# A nanobody against an enamine/imine deaminase

The starting design is a 113-residue nanobody set against a helix of an enamine/imine deaminase and the loops nearby. All structures and binding outcomes here are computed, and none comes from an assay.

Target sequence: MPTAVSTTGAPAAVGPYSQGVSTGDEPGSLIFVSGQVPLDPSTGTLVDGDVAAQAQRVLTNVGAVLEAAGLGYGDVVKTTVLLADIADFAAVNEVYARFFTGPVLPARAAFAVAALPLGARVEIEAVAQRP

Starting nanobody: DVQLQASGGGSVQAGGSLRLSCVASQNLDRFHFLGWYRQVPGSQRERVALIADDDTFYAGSVEGRFTISRDNAKNSIYLQMNNLKPEDSAVYYCRAMPNRVYWGQGTQVTVSS

Backbone model:
């Protein structure tokens, strides 16, 4: 049975979604991490700074949901990187590489969208697998 | 891979203070999540304090009394525990998440009334 993953270490869900969903507790079960925007989890507001600062915040928020499920960045098998502007890809990718280090890197899609919530410049969702 | 060595536990009367230390076997540069958990026999480990990159979080039961910190030069994480209460008695564990979760061995804290 799917169960919600919830933590105060990531921005609260402000709509009809969970911060994360776990498909089970056994090895091979998946954890779906909702797309994270660069919000401060304590205030719910967009962080100050450039797109690299936003990417850092996003990936910390992803990690908080993973941590609540007992997992780490090394358990992530898929990411989707949504950009407000494709020109930001290199800067976001530099930050991303500091969190996903291997030995097996997640499968990834990265692309620009018409707009992101709250004027965010980057949003990242992830799927992890229990070892 | 990563070894975490926790220390600093002991016995103290209610109202007292202790400082727990946890030394990692490697530098903390890529340790995004560093925390302290505690466990009483028969219960699950509960999170007491967490550093998540630039953020800190505390369990409500310890907020205002405990402070987590890190010293990257010493590869160390600390938990300063003030105004201790008997209900703080537990085995305390440090936990780190660079790419995977690692746990230290426990250190016993006993608070007598």
């Amino acid at each position: 049975m799917p169960t919600a993953v919830s933590t105060t270490g990531a921005p609260a869900a402000v709509g009809p979604y969970s911060q994360g969903v776990s498909t089970g507790d056994e090895p091979g079960s998946l954890i779906f991490v909702s797309g994270q925007v660069p919000l401060d989890p304590s205030t719910g507001t967009l962080v100050d700074g450039d797109v690299a600062a936003q990417a850092q915040r996003v990936l910390t928020n992803v990690g908080a949901v993973l941590e609540a499920a007992g997992l780490g960045y090394g358990d992530v098998v898929k990411t989707t990187v949504l950009l407000a502007d494709i020109a930001d890809f290199a800067a976001v990718n530099e930050v991303y590489a500091r969190f996903f280090t291997g030995p097996v890197l997640p499968a990834r899609a990265a692309f620009a969208v018409a707009a992101l919530p709250l004027g965010a410049r980057v949003e990242i969702e992830a799927v992890a697998q229990r070892p | 891979d990563v070894q975490l060595q926790a220390s600093g536990g002991g016995s103290v009367q209610a109202g007292g203070s202790l400082r727990l230390s946890c030394v990692a076997s490697q530098n903390l540069d890529r340790f995004h999540f560093l925390g302290w958990y505690r466990q009483v026999p028969g219960s699950q480990r509960e999170r007491v304090a967490l550093i998540a990159d630039d953020d800190t979080f505390y369990a409500g039961s310890v907020e205002g009394r405990f402070t987590i910190s890190r010293d990257n030069a010493k590869n160390s994480i600390y938990l300063q525990m003030n105004n201790l209460k008997p209900e703080d008695s537990a085995v305390y564990y440090c936990r780190a998440m660079p790419n995977r979760v690692y746990w230290g061995q426990g250190t016993q804290v006993t608070v007598s009334s």

Residues are numbered sequentially along each chain, without an antibody scheme. The binder's F33 lies across target G63, A64, E67 and Y73, while its Y37, R47 and R95 converge on target E67. In CDR2, D53 hydrogen-bonds to target T60 and D55 forms a salt bridge with target R57. CDR3 runs along target L71 to G74.

Each mutant is built on and compared with the current lead, the best design so far. All changes are in the binder.

## The central helix and its flanks

Q: Are F33->I and R95->P predicted to do anything to binding?

A: Yes, they weaken it greatly, and the mutant finds no reliable placement. Isoleucine replaces the CDR1 ring covering the target helix, while proline removes the CDR3 salt bridge to target E67. Either could be responsible.

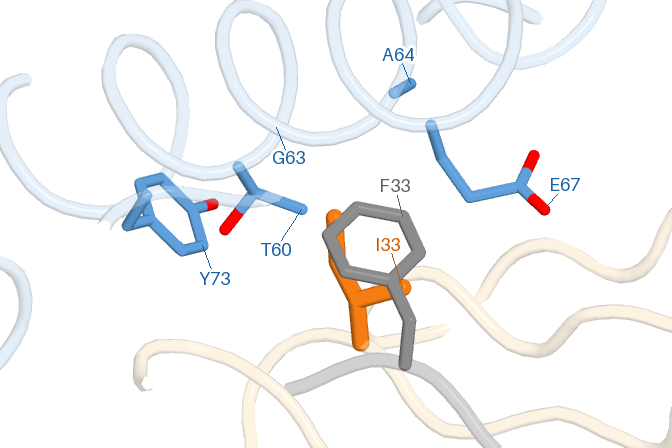
F33->I beside target G63, A64, E67 and Y73, with the old side chain gray, the new one orange and target residues blue. Throughout, dashed lines are the polar contacts of just the one model drawn; the text counts only contacts that most of the models share.

Q: Will D55->G and F57->W let the modelled binder engage more strongly?

A: No, far less strongly, and its position becomes uncertain. In CDR2, glycine gives up the charge that pairs with target R57. Tryptophan may also be too bulky where binder F57 rests against target G9.

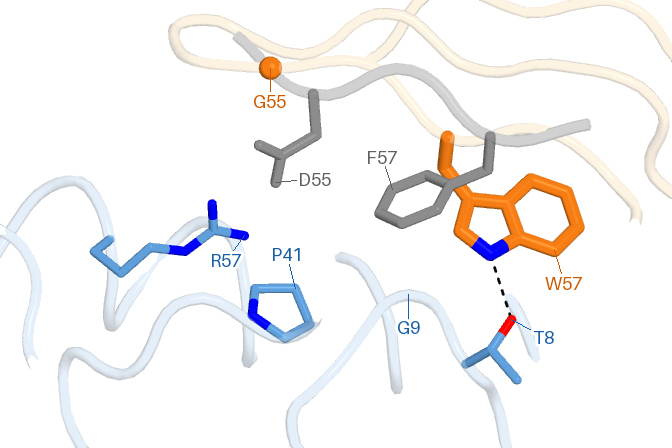
D55->G and F57->W near target G9, P41 and R57.

Q: Are L50->I and D53->L tolerated without loss of predicted affinity?

A: No, much is lost, and no dependable complex emerges. In CDR2, L50 only grazes target E67, whereas D53 hydrogen-bonds to target T60. A leucine side chain cannot make that bond, which may contribute.

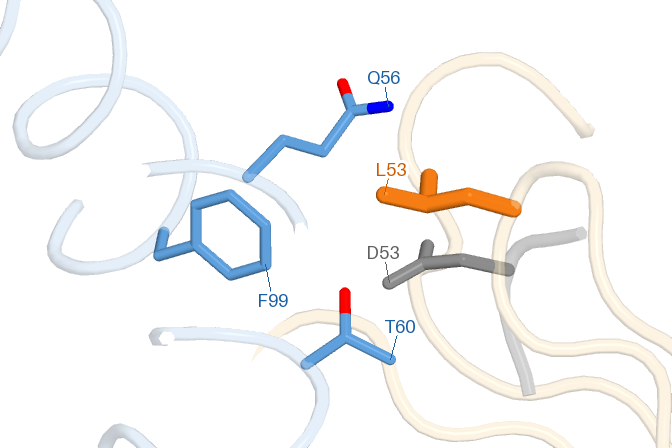
D53->L near target Q56, T60 and F99.

Q: If you tried F33->M and R100->G, what would you anticipate for binding?

A: A predicted decline. Methionine lies against target T60, G63 and A64 but lacks the ring's reach to E67 and Y73. New contacts, including binder R47 with target T7, do not compensate. Position 100 in CDR3 has no lasting contact either way, though glycine could loosen the loop.

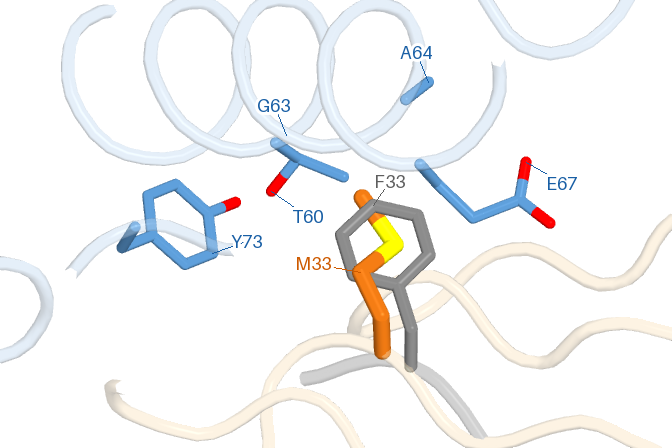
F33->M beside target T60, G63, A64, E67 and Y73.

Q: Is the mutant with F33->L and D53->E expected to keep, gain or lose binding?

A: It is likely to lose a great deal, with no settled binding position. Leucine is hydrophobic but lacks a flat face for the target helix. Glutamate keeps the charge, yet its length may spoil the hydrogen bond to target T60.

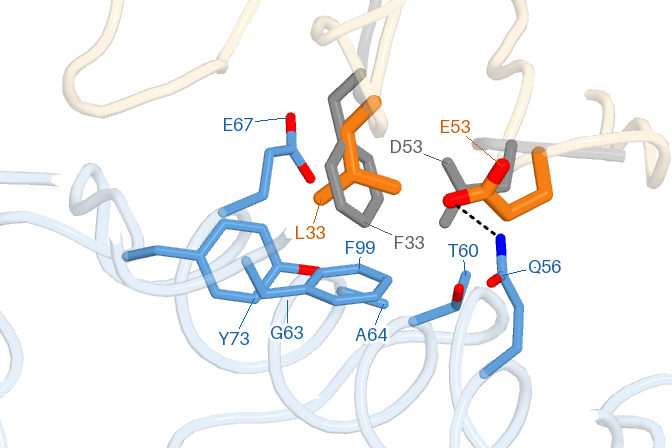
F33->L and D53->E near target T60, G63, A64 and Y73.

Q: Up, down or flat: where do D55->S and F57->Y take predicted binding?

A: Far down, with no trustworthy placement. Serine is uncharged and probably too short to reach target R57, while tyrosine adds a hydroxyl to the ring beside target G9.

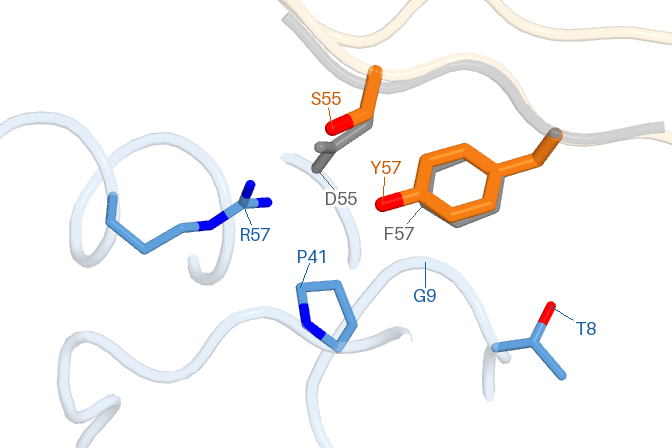
D55->S and F57->Y near target G9, P41 and R57.

## CDR1 and its neighbours

Q: Do H32->E and L50->N affect computed binding at all?

A: Yes, they weaken it sharply, leaving the arrangement unresolved. Binder H32 leans on target Y73 and F99, aromatic neighbours that probably suit a carboxylate poorly. Asparagine also makes position 50 polar, near target E67.

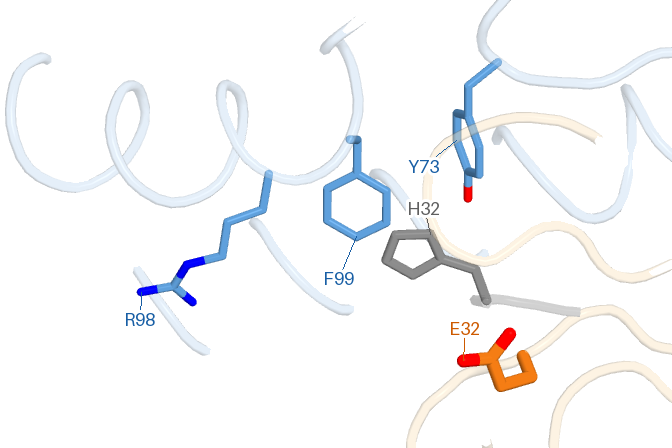
H32->E near target Y73, R98 and F99.

Q: Should F33->H and L50->F make the modelled binder hold more strongly?

A: No, much less strongly. Histidine still covers the helix and hydrogen-bonds to target Y73 and the T60 backbone, but loses E67. F50 reaches target G9, and binder D55 ends up near the like-charged target D40. That repulsion, or the cost of burying a polar ring, may outweigh the new bonds.

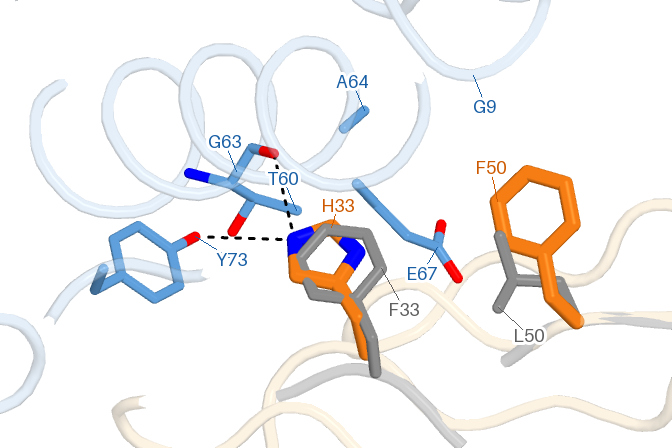
F33->H and L50->F with target G9, T60, E67 and Y73.

Q: Can the binder take H32->F and F33->S without losing predicted affinity?

A: No, the loss is large and the mutant cannot be placed with confidence. Phenylalanine keeps a ring available for target Y73 and F99, but serine would leave G63 and A64 largely uncovered, making it the likelier cause.

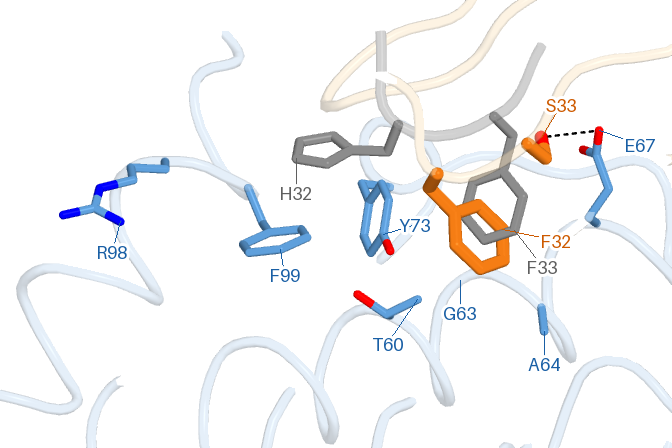
H32->F and F33->S near target G63, A64, Y73 and F99.

## CDR2 and the CDR3 backbone

Q: What would you anticipate from D55->Q with P98->G?

A: A large predicted improvement, and this mutant becomes the current lead. Glutamine trades the salt bridge for hydrogen bonds to target D40 and R57, as a neutral amide can suit both charges. In CDR3, proline only brushes target Y73, whereas glycine, which has the backbone NH that proline lacks, forms a backbone hydrogen bond with it. Binder M97 also gains target G63 and L66. The two changes cannot be credited separately.

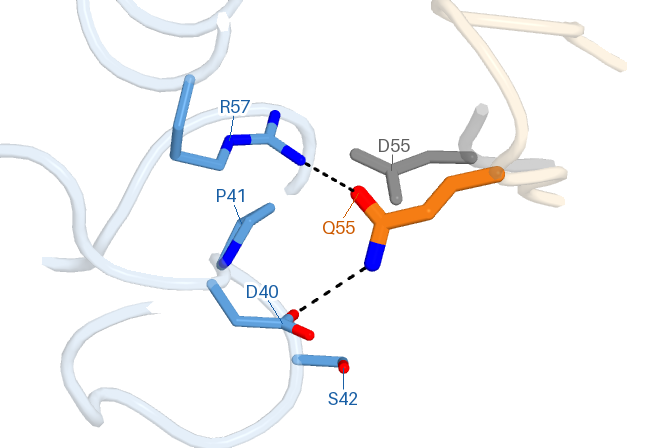
D55->Q among target D40, P41, S42 and R57.

Q: With M97->F and V101->A, is binding expected to be kept, gained or lost?

A: Lost, heavily, with no credible complex. Flexible M97 in CDR3 fits among target G63, L66, E67, G72 and Y73, where a rigid ring may not. Alanine also shortens the side chain touching target L71.

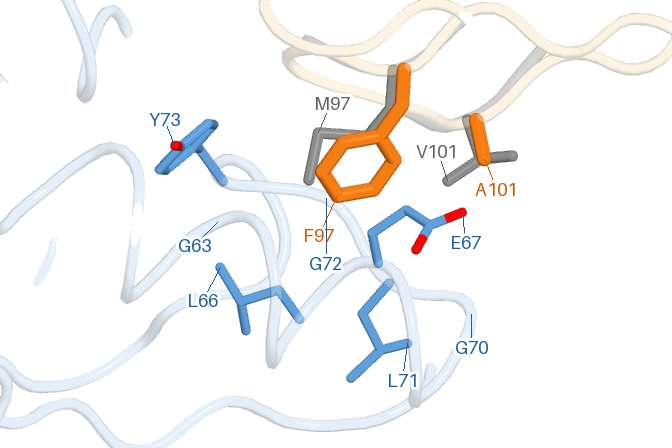
M97->F and V101->A near target L66, L71, G72 and Y73.

## Around target E67 and Y73

Q: Do H32->F and R95->K send predicted binding up, down or nowhere?

A: Up, and both are carried forward. Phenylalanine keeps target Y73 and F99, and lysine keeps the salt bridge and the backbone hydrogen bond to target E67. These unchanged contacts do not explain the gain, though binder R47 and Q55 add hydrogen bonds to target T7 and S42, respectively.

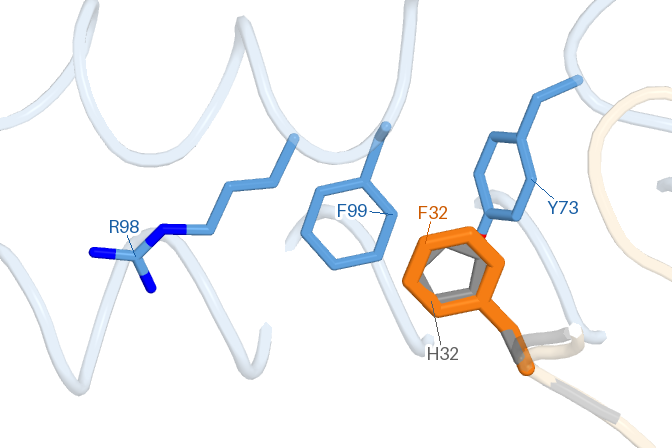
H32->F near target Y73, R98 and F99.

Q: Do F32->L and R100->N make any difference to computed binding?

A: Yes, they strengthen it, giving a new current lead. Leucine keeps target Y73 and exchanges F99 for T60. Asparagine gives up a faint touch on target G72, while neighbouring binder N99 gains a backbone hydrogen bond with target Y73. CDR3 may sit better, but neither change is isolated.

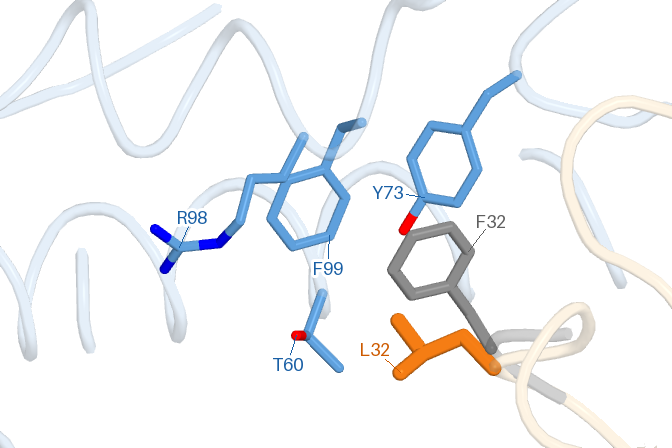
F32->L near target T60, Y73 and F99.

Q: Will L32->G and K95->G give stronger modelled engagement?

A: No, far weaker. G32 only skims target Y73 and F99, and G95 loses both the salt bridge and the hydrogen bond to target E67. Binder Q55 also lets go of target D40 and P41, suggesting that the disturbance spreads.

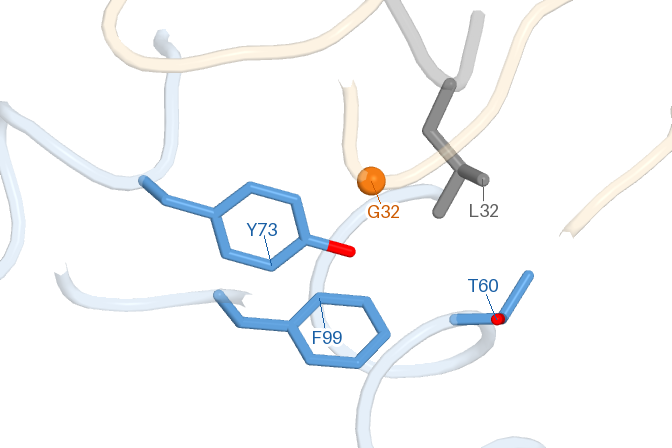
L32->G near target T60, Y73 and F99.

Q: Are F33->T and M97->L tolerated with predicted affinity intact?

A: No, it falls steeply and the binder's placement is unreliable. Binder F33 and M97 jointly cover target G63, E67 and Y73. Shorter, branched side chains probably cannot fill the same space.

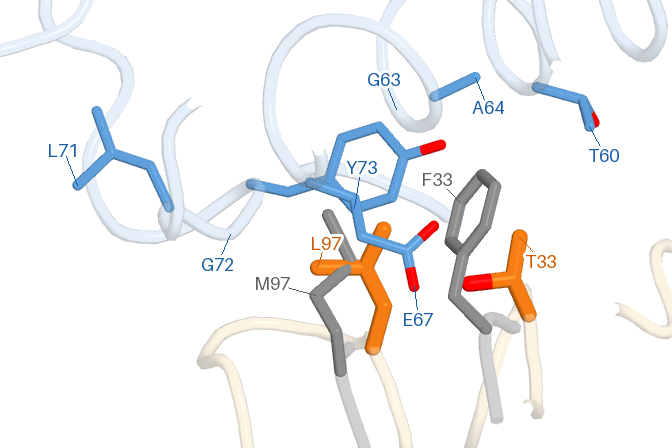
F33->T and M97->L near target G63, E67, L71 and Y73.

Q: What outcome would you expect from K95->R and G98->A?

A: A large predicted decline. Arginine keeps the salt bridge to target E67 but loses the bond to its backbone. Alanine retains its backbone bond with target Y73, while binder N99 loses its own. Since arginine served in earlier leads, the added methyl may be disturbing CDR3, though that is not tested alone.

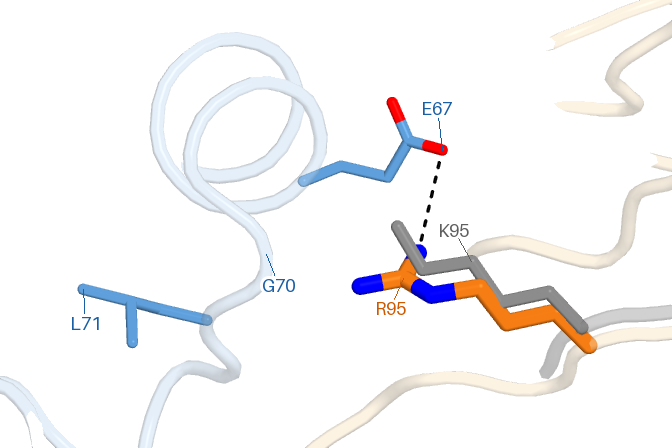
K95->R near target E67, G70 and L71.

## The edges of the interface

Q: Is the mutant with L50->F and F57->Y expected to keep, gain or lose binding?

A: It is likely to lose much of it. F50 reaches target G9, while tyrosine gives up the snug fit against target T8, G9 and P41 and only brushes P41 and R57. Binder F33 also loses target Y73. The two rings may be competing for space.

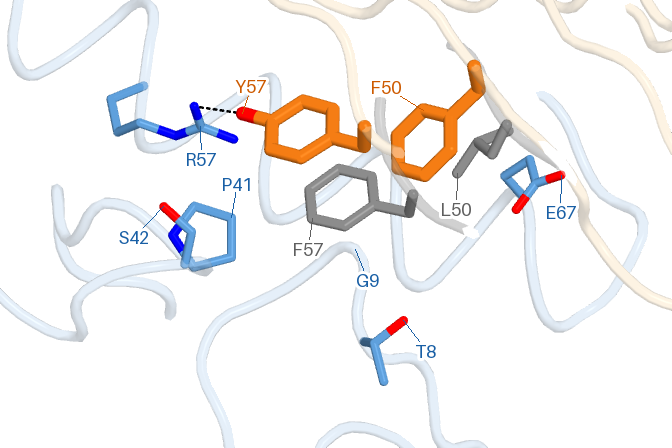
L50->F and F57->Y near target T8, G9, P41 and E67.

Q: Up, down or flat: how do L32->P and N99->Q affect predicted binding?

A: Flat, so the current lead stays. Proline keeps only a light touch on target Y73. Glutamine retains the backbone bond with target G74 and trades bonds to Y73 and G102 for bonds to the backbone of target F99 and T101. Gains and losses may cancel.

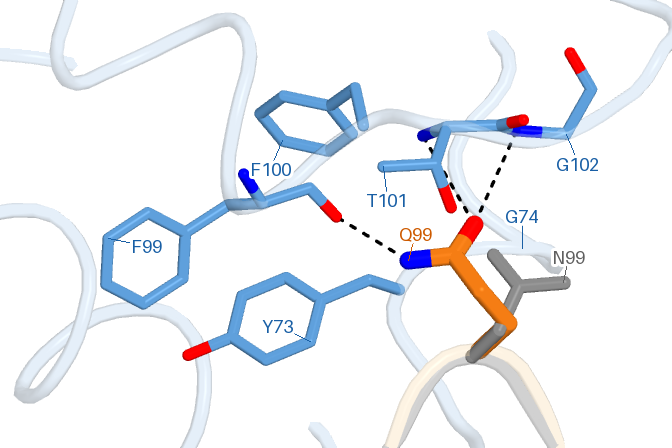
N99->Q near target Y73, G74, F99, T101 and G102.

## What this target asks of a binder

The best design carries H32->L, D55->Q, R95->K, P98->G and R100->N. It has a confidently modelled interface and is predicted to bind far better than the start.

Final nanobody: DVQLQASGGGSVQAGGSLRLSCVASQNLDRFLFLGWYRQVPGSQRERVALIADDQTFYAGSVEGRFTISRDNAKNSIYLQMNNLKPEDSAVYYCKAMGNNVYWGQGTQVTVSS

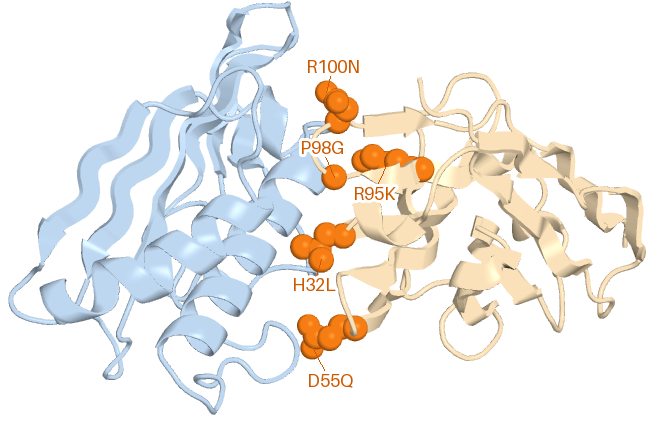
The final complex, with the target pale blue, the binder pale orange and side chains that differ from the start as orange spheres.

The predictions favor a hydrophobic core of binder F33 and M97 over the small target residues G63 and A64 and out to Y73, with L32 alongside. Target E67 is best met by binder K95, supported by Y37 and R47. At one edge, they favor a neutral amide at binder position 55 between target D40 and R57, and phenylalanine at 57 against target T8, G9 and P41. At the other, binder G98 and N99 pair with the backbone of target Y73 and G74.

Binder positions 32, 99 and 100 allow some variety. Because changes come in pairs, individual blame is uncertain, but the predictions argue against replacing binder L50, D53, F57, M97 or F33, removing the positive charge at 95, or adding a side chain at 98.